# Fitting a minibinder to the strand edge of a HotDog ACOT-type domain

The edge of a β-sheet offers backbone hydrogen bonds to a partner strand, provided that the partner's side chains also fit the surrounding surface. On this target, a HotDog ACOT-type domain-containing protein, that surface mixed hydrophobic side chains with charged groups and the exposed end of a helix.

Target sequence: MKECRDPALRVTLLPRDTNKYGTIFGGVILTHIDLAGAVQARQTCGPYNFVTVAMDKVVFHKPVFVGDVVSFYTETVRIGRTSITIKIEVEATRADTQETVRVTEAEVVFVAVDKDWKPTPIKP

Starting minibinder, 64 residues: GEYRLTARFARLLGNAEATHRRLLDDVYEFAAALERRYNVRITRIEHEILSDITVRMTIFWEPN

In silico complex, binder last:
């Protein structure tokens, strides 16, 4: 997928986000993936109350380091009756080399819910 | 409720045990963020080793 699009999120991460292995926590990346997916879901379907019910096909290809500019690109894969599936591709641009690499990818499923946490239809 | 996550590393961390530990650490960090974002309480986390590089995690939660 060639880059000529705006990401759902673009961030730089802080030294406090590093794990005991000296790289950015994968959990921080997963949290941003979830947030990016929610942004896409709201943009696609409107201001429903979306709850994440699954994250699948997660692949950690390469580590993310402090100083990287991390971009989260989203694409709606499928819209069901109460659910939406979003694909997320994560790229890091290295501070020193300016090389952009794919670091992580995932698929996230959101369900629109009402105030009682019951699935509700997504209107076209 | 239930949140399922299946993850793998494309690049191994020396051995399967180290890879599994890295994935588990990442999921516990994510679980803490999940509680805040959705105002839920995590009640249980289960994991299943699917291969040397793949772990499935299931996070159980309740609304607050």
């Amino acid at each position: 997928m060639k880059e000529c699009r705006d990401p759902a999120l673009r961030v730089t991460l802080l030294p406090r986000d590093t794990n005991k292995y000296g790289t950015i926590f994968g959990g921080v990346i997963l949290t941003h993936i979830d947030l990016a997916g929610a942004v896409q879901a709201r943009q696609t379907c409107g201001p429903y109350n979306f709850v994440t019910v699954a994250m699948d096909k997660v692949v950690f290809h390469k580590p993310v380091f402090v100083g990287d500019v991390v971009s989260f690109y989203t694409e709606t894969v499928r819209i069901g009756r109460t659910s939406i599936t979003i694909k997320i591709e994560v790229e890091a641009t290295r501070a020193d080399t300016q090389e952009t690499v794919r670091v992580t990818e995932a698929e996230v499923v959101f369900v629109a819910v009402d105030k009682d946490w019951k699935p509700t239809p997504i209107k076209p | 409720g239930e949140y399922r996550l299946t993850a793998r590393f494309a690049r191994l961390l020396g051995n399967a045990e180290a890879t599994h530990r890295r994935l588990l650490d990442d999921v516990y960090e994510f679980a803490a963020a999940l509680e805040r974002r959705y105002n839920v309480r995590i009640t249980r986390i289960e994991h299943e080793i699917l291969s040397d590089i793949t772990v499935r995690m299931t996070i159980f939660w309740e609304p607050n």

Every effect below was judged by comparing predicted interfaces, so structures and outcomes alike were computed rather than measured. In the starting model, the binder's first strand paired with target residues Met55 to Phe60, and its helix lay against target residues Gly26 to Leu35. Each design was made from the parent sequence, meaning the best one up to that point.

## The rim and the paired strands

Trp61Ile replaced a third-strand tryptophan that rested against target Trp117. Predicted affinity was essentially unchanged, and the parent was kept. The isoleucine made no lasting contact, but binder Tyr3 reached Trp117 as the first strand rearranged, which may have offset the loss.

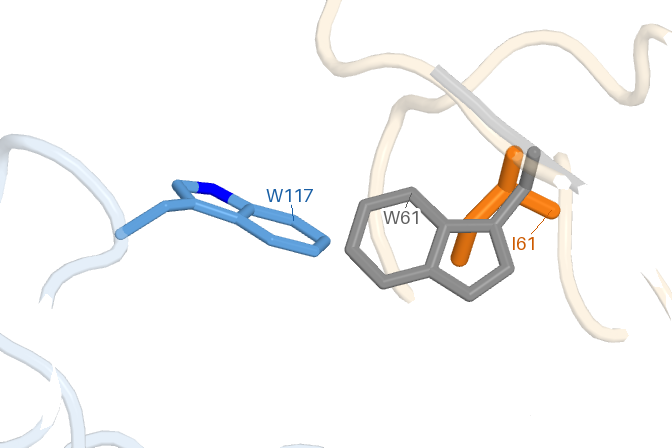
Trp61Ile beside target Trp117, with the old side chain in gray, the new one in orange and the target in blue. In every panel, a dashed line is a polar contact in that particular model; the discussion ignores those that don't recur across predictions.

Asp26Ala removed a helix carboxylate that hydrogen-bonded to the backbone of target Gly26. The design scored level with the parent and was set aside. The alanine could not be placed reliably, so its contacts offered no explanation.

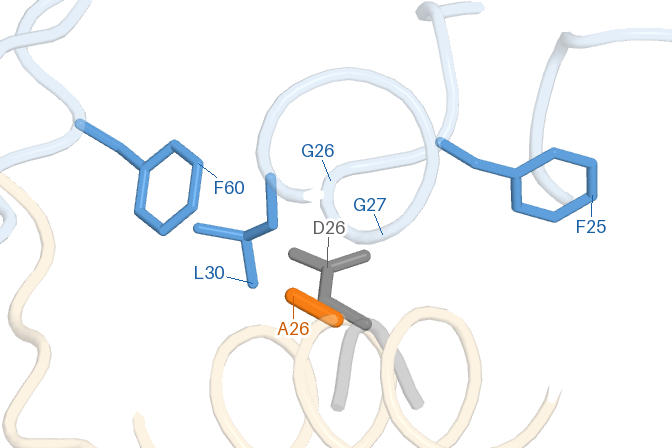
Asp26Ala with target Phe25, Gly26, Gly27, Leu30 and Phe60.

Tyr38Arg changed a helix residue that touched target Val51 and Thr52 and hydrogen-bonded to target Asp34 and Thr52. Predicted binding was about as strong as before, and the tyrosine stayed. The arginine formed a salt bridge with target Asp34 and a hydrogen bond to the backbone of target Phe50, apparently an even exchange.

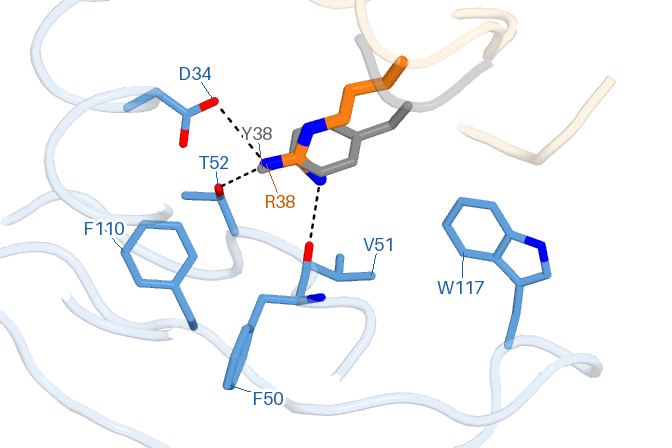
Tyr38Arg among target Asp34, Phe50, Val51 and Thr52.

Thr6Asn altered the first strand where its backbone bonded to target Met55 and Val58. It came out even in the prediction and was not adopted. The asparagine's backbone paired with target Val53 and Met55, suggesting that the strand could slide along the edge at little cost.

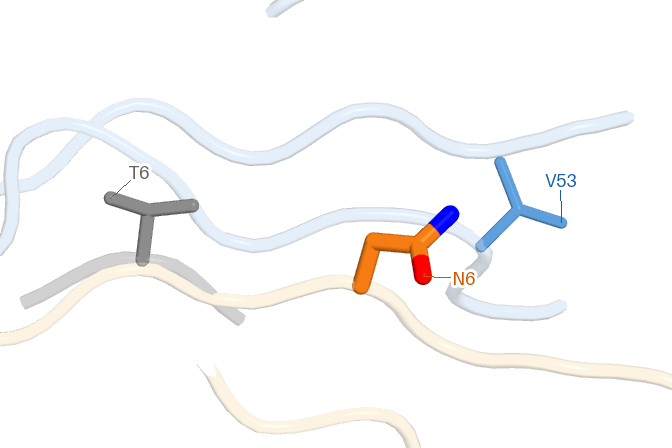
Thr6Asn near target Val53, with the old binder laid onto the new pose.

Farther along the strand, Arg8Ile replaced a residue that lay against target Val59 and shared backbone hydrogen bonds with target Val58 and Phe60. Predicted affinity hardly moved, so the arginine remained. The isoleucine's backbone partners were target Met55 and Val58, again consistent with an alternative alignment of similar quality.

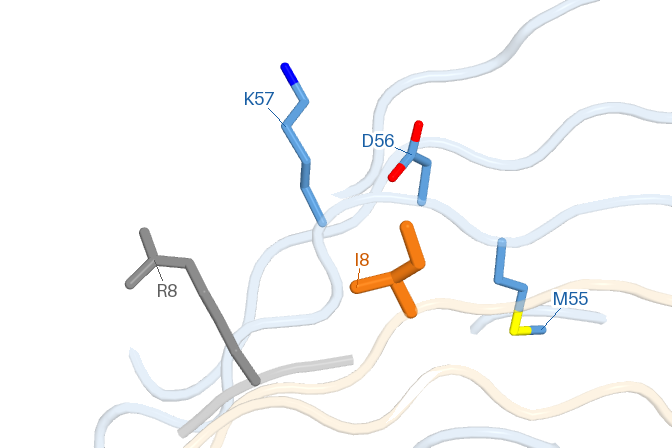
Arg8Ile near target Met55, Asp56 and Lys57, with the old binder superimposed on the new pose.

Asp25Glu lengthened a helix side chain that had no persistent partner on the target. It scored neither above nor below the parent, which was retained. Although first-strand contacts shifted, the glutamate also stayed unengaged, probably explaining why this conservative change mattered little.

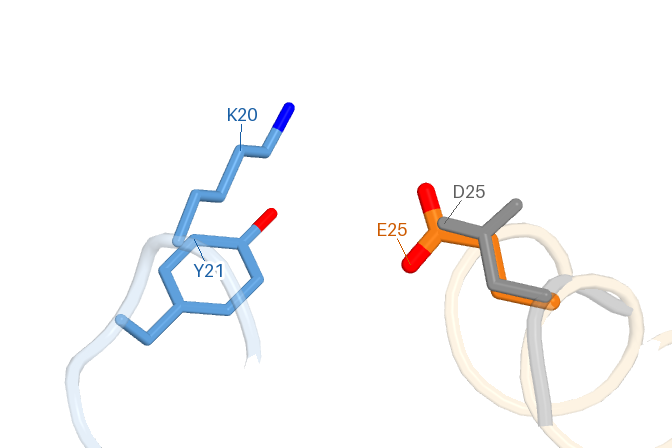
Asp25Glu with target Lys20 and Tyr21.

Thr6Val exchanged a hydroxyl for a methyl group at the position paired with target Met55 and Val58. The design was predicted to bind about as tightly as the parent and was dropped. The valine kept only the pairing with Met55. Taken with the asparagine result, this suggested that position 6 worked mainly through its backbone.

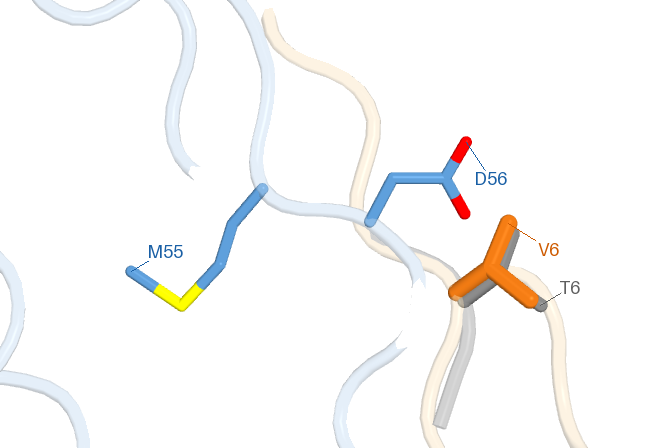
Thr6Val beside target Met55 and Asp56.

## Side chains at either end of the strand edge

Tyr3Leu placed a smaller, aliphatic side chain where a first-strand ring had spread across target Thr52, Val53, Ala54 and Met55. Predicted affinity increased greatly, and this design became the parent sequence. The leucine touched only Thr52 and Val53. Fewer contacts did not by themselves explain the gain, though a compact hydrophobic group may have fitted beside the paired strands more easily than a bulky phenol.

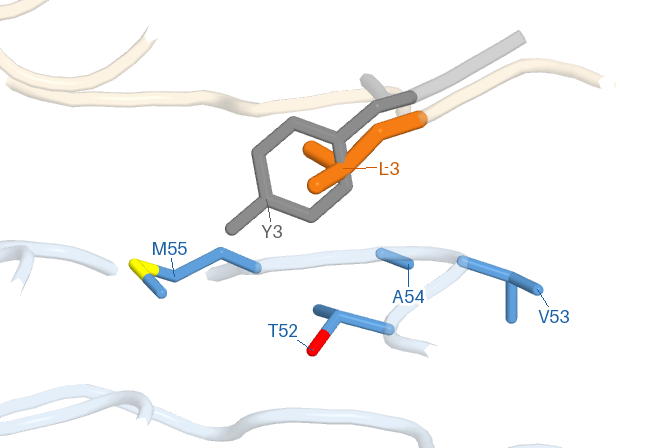
Tyr3Leu against target Thr52, Val53, Ala54 and Met55.

Leu23Tyr enlarged a helix residue that sat against target Phe60. The design scored far below the parent and was discarded. The tyrosine found no stable contact, and binder Ala10 lost touch with target His61; a new salt bridge from binder Arg4 to target Asp56 did not compensate. The space beside Phe60 probably could not accommodate a larger side chain with a polar tip.

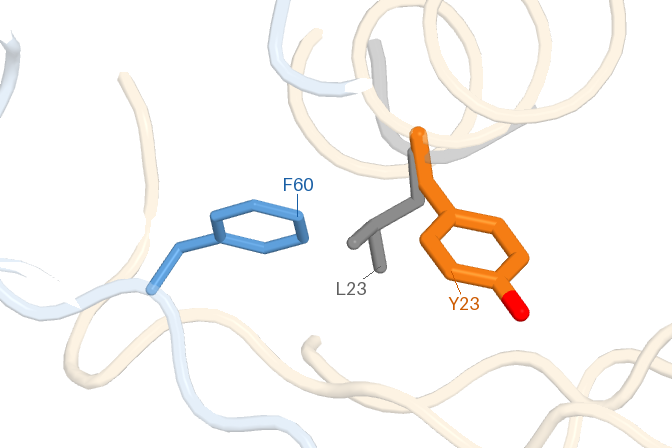
Leu23Tyr beside target Phe60.

In the loop after the first strand, Ala10Leu changed a residue that touched target His61 and made a backbone hydrogen bond with target Phe60. Predicted binding was weaker, so the alanine was kept. The leucine preserved both interactions, leaving the cause unclear, although the extra bulk may have strained the loop.

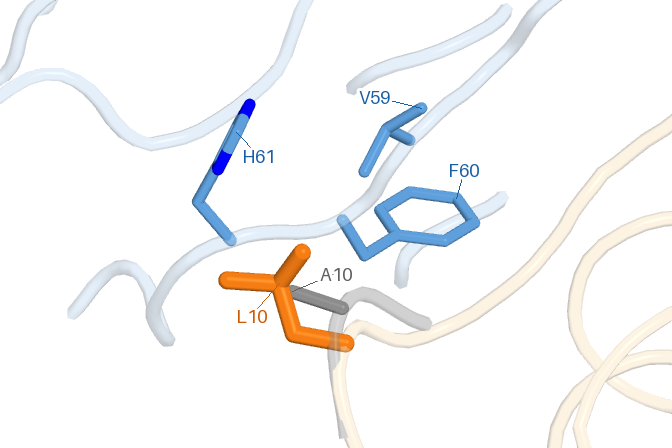
Ala10Leu with target Val59, Phe60 and His61.

## The helix face and its neighbors

Leu34Trp introduced a large ring at a binder helix position that had not consistently reached the target. It came out far ahead in the prediction and was carried forward with Leu3. The tryptophan met target Val51 and Thr52 and hydrogen-bonded to the threonine, while binder Leu3 gained contact with target Ala54. An indole offers both a broad nonpolar face and a hydrogen-bond donor, and it probably filled space that leucine had left open.

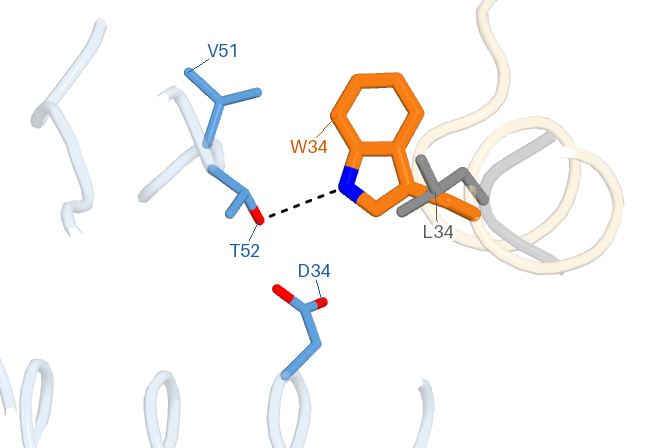
Binder mutation Leu34Trp with target Asp34, Val51 and Thr52.

Val27Leu/Glu29Gln/Tyr38Arg changed three helix positions together. In the parent, Val27 grazed target Leu30, and Glu29 lay against target Phe25 and Gly27. Tyr38 contacted target Asp34 and Val51, with hydrogen bonds to target Asp34 and Thr52. The design was predicted to bind more tightly, and all three mutations entered the parent sequence.

Leu27 still only brushed target Leu30. Gln29 kept the glutamate's contacts and added hydrogen bonds to the backbone of target Gly27 and Val28, perhaps helped by an amide's ability both to donate and to accept. Arg38 bonded to target Asn49 and the backbone of target Phe50, while binder Trp34 lost its contacts with target Val51 and Thr52. No single mutation could be credited, and Tyr38Arg alone had been neutral in the starting sequence.

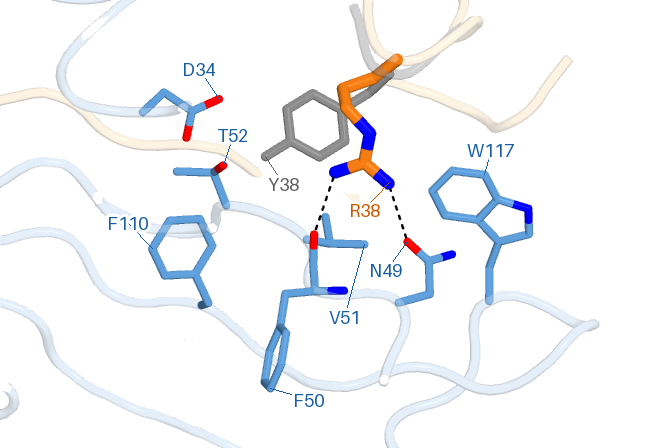
Tyr38Arg among target Asp34, Asn49, Phe50, Val51 and Thr52.

Arg22Val shortened a helix side chain that leaned on target Tyr21. Predicted affinity held steady, and the parent stood. The valine had no regular target partner, implying that the contact with Tyr21 contributed little.

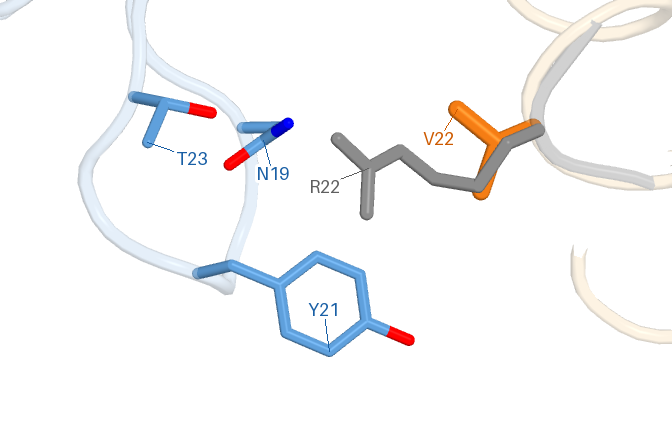
Arg22Val near target Asn19, Tyr21 and Thr23.

## Across the sheet and along the flanks

Leu3Phe/Arg37Pro/Trp61Ala altered three separate parts of the binder. Leu3 had touched target Thr52, Val53 and Ala54; Arg37 had formed a salt bridge with target Asp34 and contacted target Leu35; and Trp61 had rested on target Val51 and Trp117. Predicted affinity decreased sharply, and none of the mutations was kept.

Phe3 reached target Met55 as well as the leucine's partners, much as the original tyrosine had. Pro37 and Ala61 both lost hold of the target, and binder Arg38 traded its hydrogen bonds to target Asn49 and Phe50 for a salt bridge with target Asp34. Proline lacks a backbone NH and may have distorted the helix, but that effect could not be separated from the lost contacts or the return of a ring at position 3.

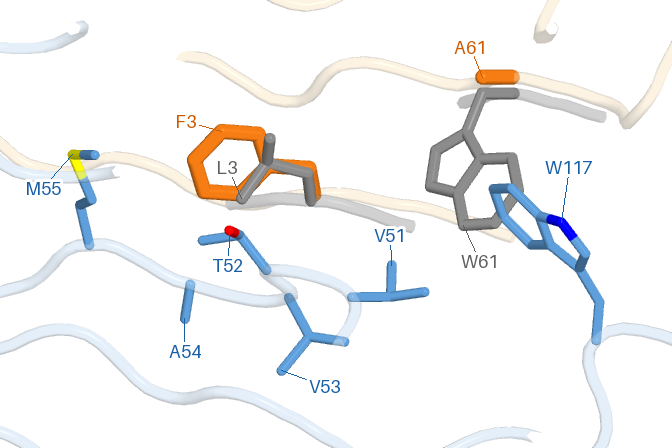
Leu3Phe and Trp61Ala with target Val51 through Met55 and Trp117.

Arg4Trp replaced a first-strand residue whose backbone paired with target Val53 and Met55. The design tied with the parent in the prediction and was not taken further. The tryptophan preserved the pairing and added contacts with target Ala54 and Asp56, while binder Thr6 gained a backbone hydrogen bond to target Lys57. The ring may have remained too exposed for its added contacts to count.

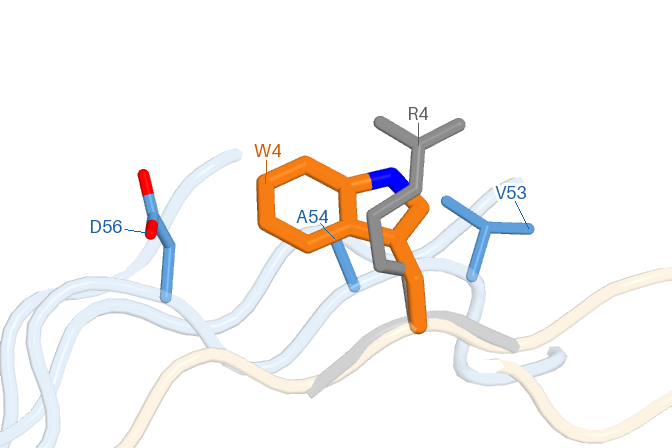
Arg4Trp beside target Val53, Ala54 and Asp56.

Arg22Lys conserved the positive charge at the helix position that met target Tyr21. Predicted binding was neither stronger nor weaker, leaving the parent in place. The lysine only skimmed target Gly26. Elsewhere, binder Arg4 gained a salt bridge with target Asp56, and binder Gln29 lost its bond to target Val28. As with valine, position 22 appeared tolerant.

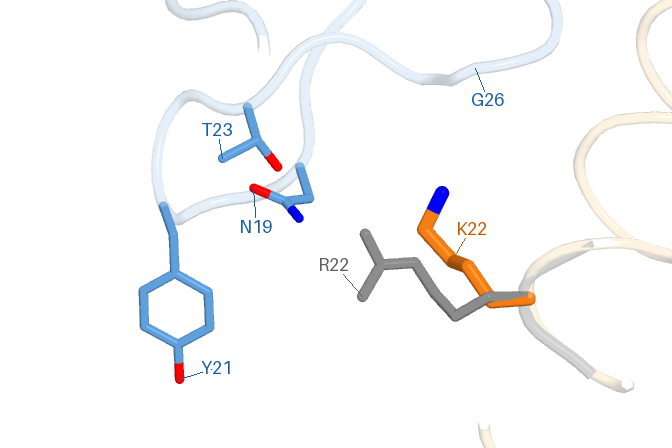
Arg22Lys near target Asn19, Tyr21, Thr23 and Gly26.

## The interface as a whole

The best design carried Tyr3Leu/Val27Leu/Glu29Gln/Leu34Trp/Tyr38Arg. It scored far above the starting sequence, and its interface was predicted with confidence.

Final sequence: GELRLTARFARLLGNAEATHRRLLDDLYQFAAAWERRRNVRITRIEHEILSDITVRMTIFWEPN

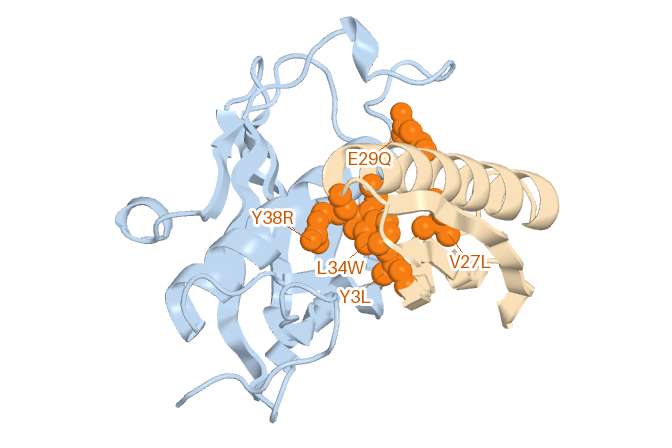
The whole final complex, with the target in pale blue, the binder in pale orange and the side chains that differ from the start as orange spheres.

The predictions favored a binder that extended the target's sheet, with binder positions 4, 6, 8 and 10 making backbone hydrogen bonds along target Val53 to Phe60. Positions 4, 6 and 8 tolerated the substitutions tried, whereas position 10 preferred alanine to leucine. Medium-sized aliphatic side chains suited both ends of this edge: binder Leu3 beside target Thr52 to Ala54, and binder Leu23 against target Phe60. Binder Leu5, Ala7, Phe9 and Phe30 supplied further nonpolar contact but were never varied.

On the binder helix, the predictions strongly favored tryptophan over leucine at position 34, although its direct contacts did not persist in the final model. They also favored Leu27, Gln29 and Arg38 as a set, with the two polar side chains bonding to target backbone. Binder Arg37 paired with target Asp34, and binder Val40, Trp61 and Pro63 gathered around target Trp117, though Trp61 had been replaceable in the starting sequence. The changes to avoid, according to the predictions, were tyrosine at position 3 or 23, added bulk at position 10, and the combination of Phe3, Pro37 and Ala61.